# Antibody Fv variants against a Neptunomonas Roadblock/LC7 protein

The starting design was an antibody Fv modelled against a Roadblock/LC7 domain-containing protein from Neptunomonas.

Target sequence: MSKILTKLESLAGTQCSVLYSQGQSAFSTFPVEKSRYAKLAYQAFHHIFKHAHRVNTKYDEAHLQIGNERYICFQVAQECFYISLLPPKSDINKAQKVIRGAHKVLTKLHNSTAPT

Starting design: VH: QVQLVQSGAEVKKPGASVKVSCKGSGYTDNISFMHWVRQAPGQRLEWIGEILPEDGSPYYNQKFKGRVTLTVDISASTAYMELSSLRSEDTAVYYCAREFFDPDVGSFVGVWGQGTLVTVSS VL: DVVMTQSPLSLPVTPGEPASISCRSSQSLVLRYGNTYLNWYLQKPGQSPQLLIYGASTRASGVPDRFSGSGSGTDFTLKISRVEAEDVGVYYCMQDFHNPYTFGQGTKVEIK

Structure prediction before any mutation:
């Protein structure tokens, strides 16, 4: 599948991740039992960024705490969102730096997906 | 530490194809691309495309799409660039170059092969 | 395509003096997260390009500290604090974010 996400997770210290492209999940490493939470997180993040852009705000990164789990979303492109789940006691700064540095490869993964 | 060794110079006729090899060592990073760049005499460098060694996914400069094919042989640690329907303006030195990833900065094209001269003469 | 424009294209220098090379891109090279995909290379006569600076301002391993890069957005500068004879060659800027990745025209640095 996508070894790119697995390697990126290892570098960033994240537990799992998913790329949402054109409203559809792609290249997910989320287990089945967490897929509902990944989708809910995506819906929340998509709404937040859509609203922020309407009011001319330039935030492309957001964090969401659900229980004891942290979800970080990066808007990589219009209709491309990379969502990572951080385990407890993660080095959040390291994760942010690695994921920001991987923006180019995430964009290529998004572009490799066909519209549905 | 990463060294890129390219195949030797080639002389080709118009309409032929050429396949340049680039053998790397020390591949340890699955998210870094192998790039191909050419330099015609007296001209600026021109990016041809890139390929991800891990899964063989190529990305091309649209200028060359349809004439260039990038491939990789993971077991041999060797990348290949094949350019078809050669023309005299394809006469250039062809370079492979290895991308690196700095977690604090992002990706960048770092180490270059020695270059392969491809001459297309009628 | 993103057009990279270097200035000057020819730069005769006296050893020991500073040199400055400008590179301008037709589109921003700064990601929304602050990363900048601008690299500087030196191609010495008869050699392949060698990396000097990546990320606009990060010096590659083994590159002397007389080389520095700066700039953001669309305007970038490479500075050599004191030019040495070994610094002659053609300098290129490169953007490696927008497909196709593109290079400047080159700046030929030579001893006058």

Every structure and outcome described here came from a prediction model, and none was measured in the lab. Numbering is sequential along each chain, and binder residues are marked heavy or light.

The Fv sat on a largely helical, lysine-rich face. Heavy Glu50 formed a salt bridge with target Lys108, heavy Asp104 with target Lys97, and both heavy Glu99 and light Asp96 with target Lys104. Heavy Ile31, Phe33, Leu52 and Phe101 supplied nonpolar contacts, while light Arg32 and Tyr33 in CDR-L1 reached target Asp60.

Each design was built on the template, meaning the best design up to that point.

## Heavy E54Y + light N35Q

In the modelled complex, the heavy E54Y + light N35Q variant bound less favorably than the template. Heavy Glu54 in CDR-H2 had only grazed target Lys3, and light Asn35 in CDR-L1 had brushed target Arg100 and Gly101. Neither new side chain could be placed reliably. Losing an acid near a lysine may have hurt, but the two replacements were not tested separately. Both were dropped.

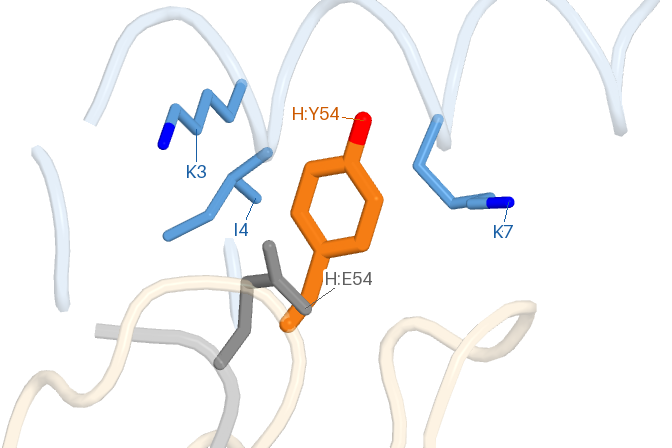
Heavy E54Y near target Lys3, Ile4 and Lys7, with the old side chain in gray, the new one in orange and target residues in blue. Only one of the repeated predictions is pictured each time, with dashes for its possible hydrogen bonds; the discussion ignores those that don't recur across predictions.

## Heavy D29T + light F97M

With heavy D29T + light F97M in place, the binder was predicted to underperform the template. Heavy Asp29 in CDR-H1 had made marginal contact with target Lys7, and light Phe97 in CDR-L3 had rested against target His103 and Lys104. The new residues' positions were uncertain, so the cost could have come from the lost charge, the lost ring or both. The template stayed as it was.

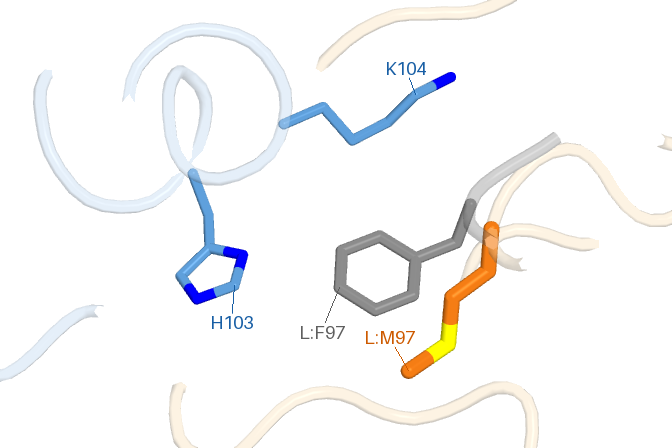
Light F97M beside target His103 and Lys104.

## Heavy N30D

Heavy N30D was a predicted winner for binding the target. In CDR-H1, heavy Asn30 had scarcely reached target Lys7, whereas the aspartate lay against it. The two side chains are nearly the same size, so the added negative charge plausibly drew the lysine closer, although no salt bridge was seen. The replacement entered the template.

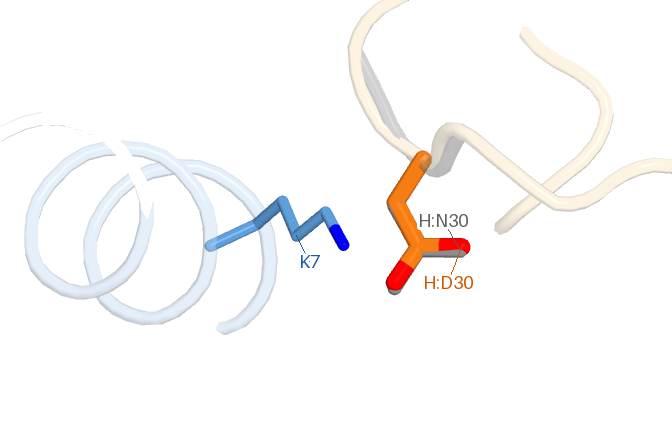
Heavy N30D beside target Lys7.

## Heavy G106A

The heavy G106A mutant looked like a large step backward in predicted binding. Heavy Gly106 in CDR-H3 had been just in contact with target Gly101, and the alanine had no dependable placement. Glycine permits close approach to a helix and backbone angles that other residues disfavor, so even one methyl group may have crowded or reshaped the loop. Glycine was kept.

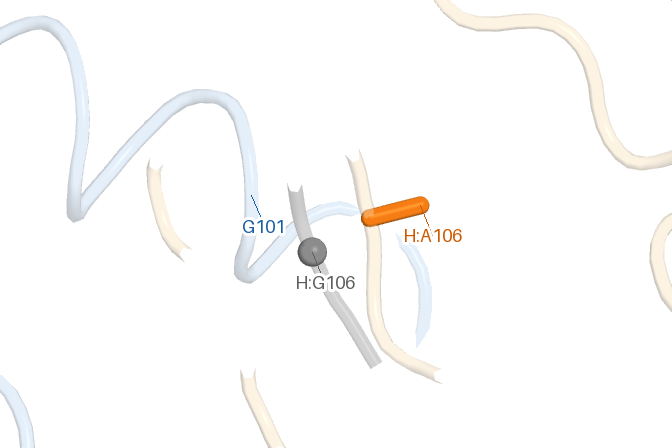
Heavy G106A beside target Gly101.

## Heavy P103W

Relative to the template, heavy P103W made the Fv a far poorer predicted binder. Heavy Pro103 in CDR-H3 had lightly touched target Lys97 and Val98, and the model could not settle the tryptophan. The proline may have held the loop in shape, or the site may have lacked room for an indole ring. The replacement was discarded.

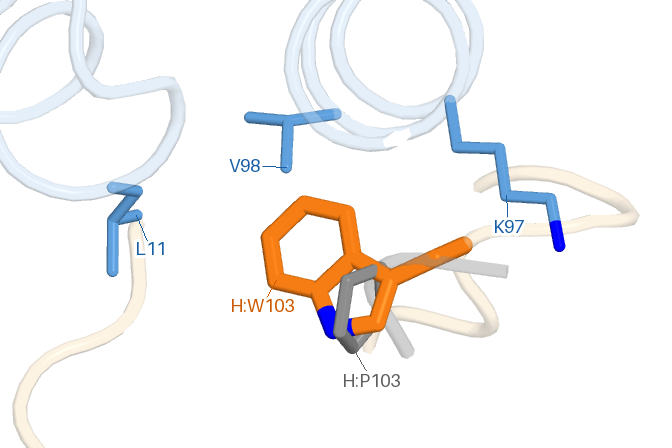
Heavy P103W with target Leu11, Lys97 and Val98.

## Heavy S107W

The computed binding outlook for heavy S107W was negative. Heavy Ser107 in CDR-H3 had hydrogen-bonded to target Lys104, whereas the tryptophan leaned on target Leu11, Gly101 and Ala102. Heavy Ile31 gained contact with target Leu8, but heavy Phe101 lost target Gly101 and Ala102, and heavy Glu54 lost target Lys3. The large ring seemed to give up a hydrogen bond for surface that a neighbor already covered. Serine stayed.

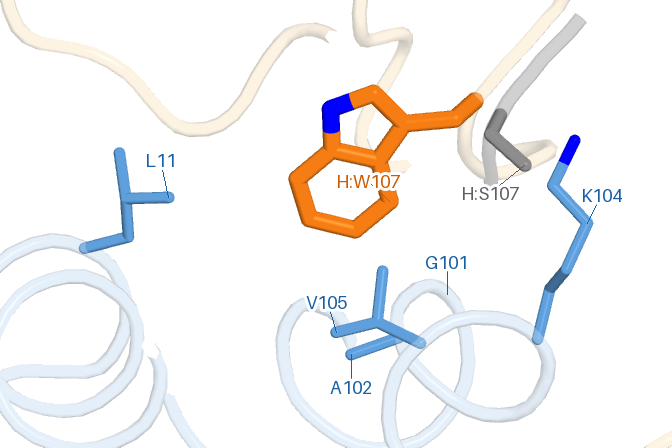
Heavy S107W among target Leu11, Gly101, Ala102, Lys104 and Val105.

## Light L31D

In the modelled complex, the light L31D variant bound more favorably than the template. Light Leu31 in CDR-L1 had only skimmed target His103 in that template, and the aspartate made fuller contact with it. Heavy Pro103 and Asp104 also settled against target Val98 and Lys97 respectively, and light Asn35 gained a hydrogen bond to the backbone of target Arg100. Light Phe97 lost its contact with target Lys104.

A short acid probably suited this basic stretch of helix better than leucine did. The replacement was carried forward with heavy N30D.

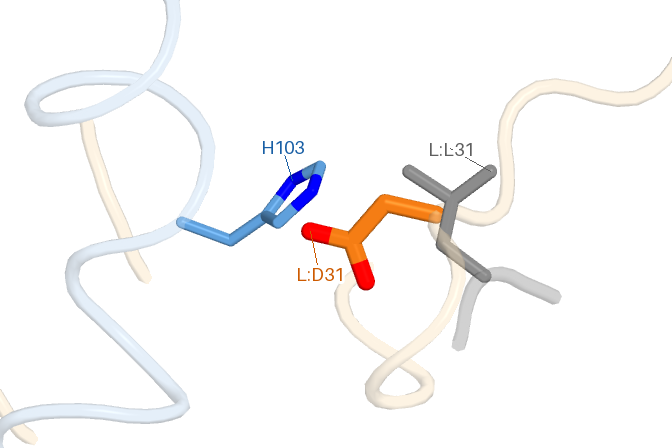
Light L31D beside target His103.

## Heavy I31F + light Y33D

With heavy I31F + light Y33D in place, the binder was predicted to fall far short of the template. Heavy Ile31 in CDR-H1 had contacted target Ile4. Light Tyr33 in CDR-L1 had nestled among target Asp60, Phe74, Arg100 and His103, hydrogen-bonding to the backbone of target Asp60 and Gln75.

Neither replacement was positioned with confidence. Removing a well-embedded ring and putting an acid near target Asp60 seemed the likelier cause, though the bulkier heavy-chain residue could have contributed. Neither was retained.

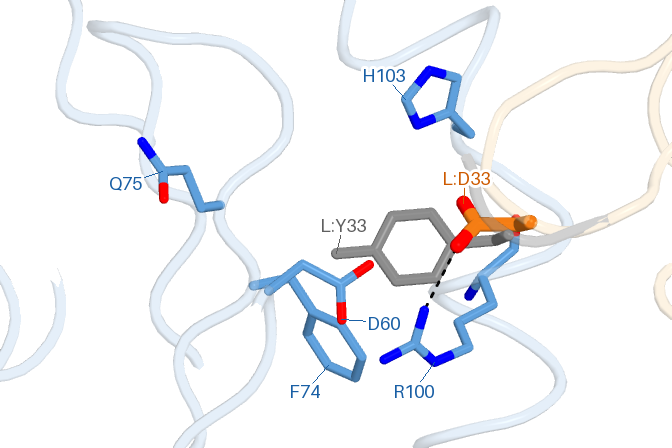
Light Y33D among target Asp60, Phe74, Gln75, Arg100 and His103.

## Light D31S+R32H

Light D31S+R32H came out as a loss for predicted binding. In CDR-L1, light Ser31 kept only a trace of the aspartate's contact with target His103. Light Arg32 had formed a salt bridge with target Asp60, touched target His103 and hydrogen-bonded to the backbone of target Gln75 and Val76. The shorter, mostly neutral histidine reached only target Asp60, with which it formed a hydrogen bond.

Light Tyr37 gained a hydrogen bond to the backbone of target Gly101, but light Asn35 lost its bond to target Arg100, and heavy Ile31 and Pro103 lost target Ile4 and Val98. Either replacement could have been responsible, and the template was unchanged.

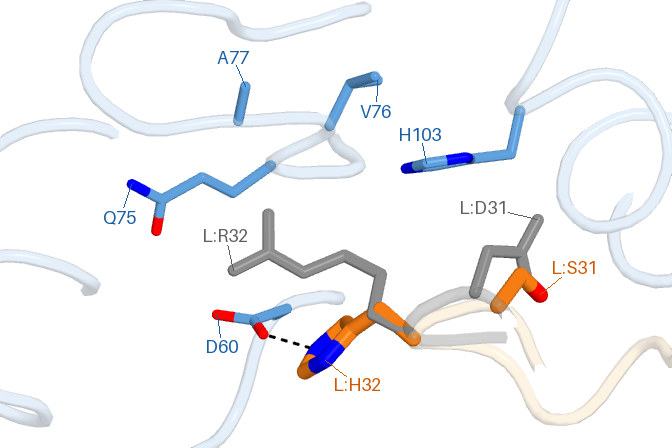
Light D31S+R32H with target Asp60, Gln75, Val76, Ala77 and His103.

## Heavy F33M

In the prediction, the heavy F33M mutant looked like a major setback. Both the phenylalanine and the methionine at this CDR-H1 position lay against target Lys108, so the contacts did not explain the drop. One possibility was that a flat, rigid ring supported the lysine better than a flexible chain. Phenylalanine was kept.

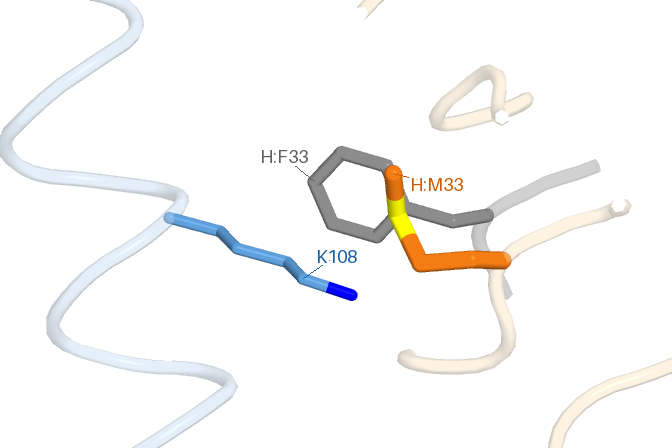
Heavy F33M beside target Lys108.

## Heavy S32L+F101L

Relative to the template, heavy S32L+F101L made the Fv a better predicted binder. Heavy Ser32 in CDR-H1 had made no consistent contact, while the leucine reached target Ile4 and Val105. In CDR-H3, heavy Phe101 had covered target Leu8, Leu11, Gly101 and Ala102, of which the smaller leucine kept only the last. Heavy Leu52 gained target Phe27 and Leu109, and heavy Glu50 came to rest against target Lys108.

Nonpolar contact seemed to have been usefully redistributed, but neither replacement could be credited alone. Both joined the template.

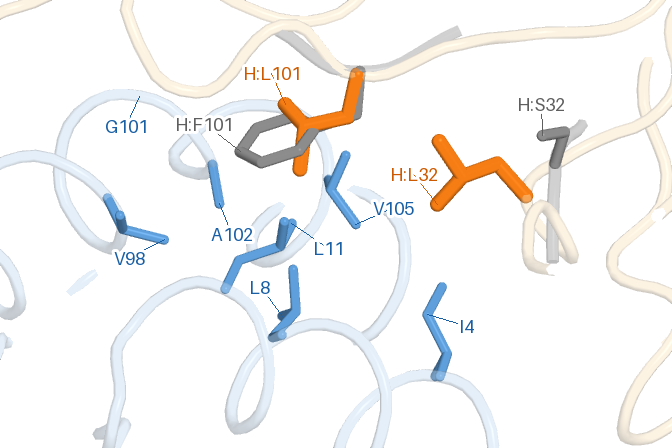
Heavy S32L+F101L with target Ile4, Leu8, Leu11, Val98, Gly101, Ala102 and Val105.

## Heavy D55A

The computed binding outlook for heavy D55A was about neutral. Heavy Asp55 in CDR-H2 had made glancing contact with target Phe27 and Ser112, and the alanine sat against the phenylalanine ring. A small nonpolar contact may have offset whatever the acid had offered. The template kept its aspartate.

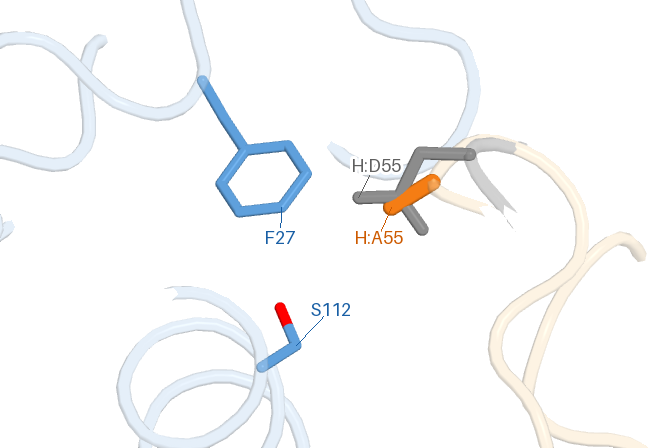
Heavy D55A near target Phe27 and Ser112.

## Heavy E54H

In the modelled complex, the heavy E54H variant bound far less favorably than the template. By this stage heavy Glu54 in CDR-H2 touched target Ser2 and Phe27 and hydrogen-bonded to target Ser2 and the backbone of target Lys3 and Ile4. The histidine's position was unresolved.

A carboxylate suits the exposed backbone NH groups at the start of a helix, and histidine probably could not fill that role. The earlier design containing heavy E54Y was consistent with a preference for the acid, though it carried a second replacement. Glutamate stayed.

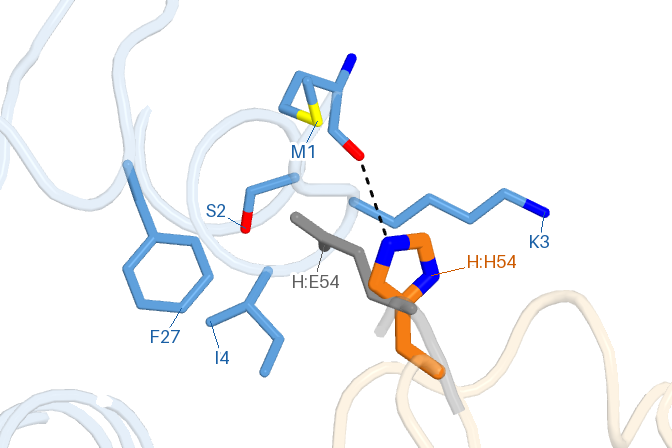
Heavy E54H with target Met1, Ser2, Lys3, Ile4 and Phe27.

## Heavy S57H

With heavy S57H in place, the binder was expected to underperform the template. Heavy Ser57 in CDR-H2 had just reached target Ser112, and the histidine found no stable partner. Heavy Ile31 and Leu32 lost target Ile4, while heavy Leu52 moved from target Phe27 to Ile4. The backbone of heavy Ile31 gained a hydrogen bond to target Lys7, and heavy Glu99 gained a salt bridge with target Lys104. The cost may have been indirect, arising from the rearranged nonpolar contacts. The replacement was dropped.

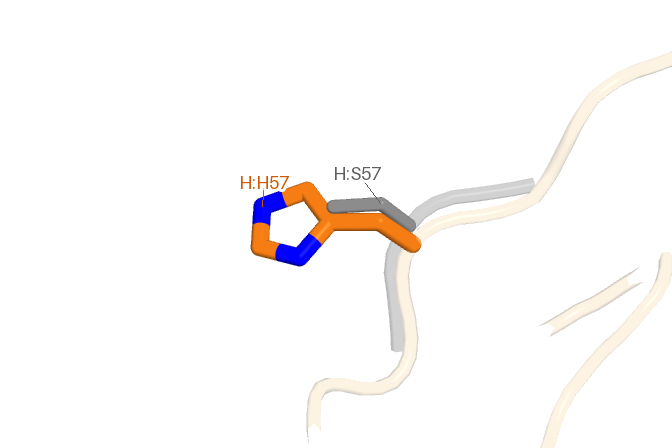
Heavy S57H, with the old binder laid onto the new pose and no target residue close enough to be drawn.

## Heavy N30D+S32L+F101L + light L31D

The best design overall combined heavy N30D+S32L+F101L with light L31D. Its predicted binding was far better than that of the starting design, and its interface was modelled with confidence.

Final design: VH: QVQLVQSGAEVKKPGASVKVSCKGSGYTDDILFMHWVRQAPGQRLEWIGEILPEDGSPYYNQKFKGRVTLTVDISASTAYMELSSLRSEDTAVYYCAREFLDPDVGSFVGVWGQGTLVTVSS VL: DVVMTQSPLSLPVTPGEPASISCRSSQSLVDRYGNTYLNWYLQKPGQSPQLLIYGASTRASGVPDRFSGSGSGTDFTLKISRVEAEDVGVYYCMQDFHNPYTFGQGTKVEIK

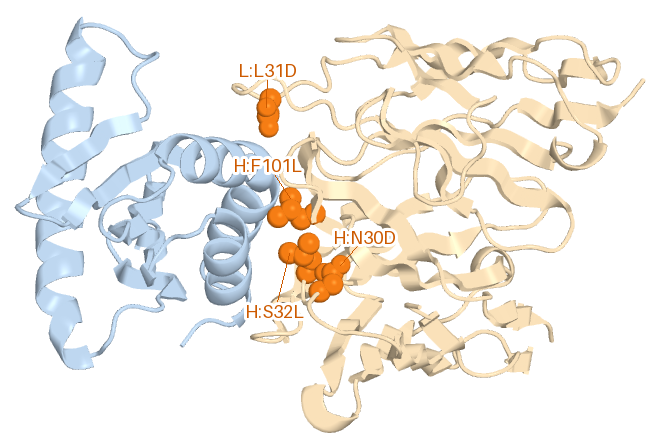
The whole final complex, with the target in pale blue, the binder in pale orange and side chains that differ from the start as orange spheres.

## What the target wanted from a binder

The predictions favored acids facing the target's basic residues. In the final interface, heavy Glu50 and Glu99 paired with target Lys108, heavy Asp104 with target Lys97, and light Asp96 with target Lys104. Aspartate was also preferred at heavy 30 and light 31, and glutamate at heavy 54, by the start of the target's first helix. Around target Asp60, the favored pair was a long cation and a hydrogen-bonding aromatic, light Arg32 and Tyr33.

The nonpolar surface of target Ile4, Phe27, Ala102, Val105 and Leu109 was best served by aliphatic side chains: heavy Ile31 and Leu52, with Leu32 and Leu101 taken as a pair. Heavy 33 did much better with an aromatic ring than with methionine, while heavy 55 tolerated alanine.

The predictions argued against added bulk at heavy Pro103, Gly106, Ser107 and Ser57, where sparse contact did not mean that a larger residue would help. They also disfavored designs that gave up well-connected charged or aromatic side chains.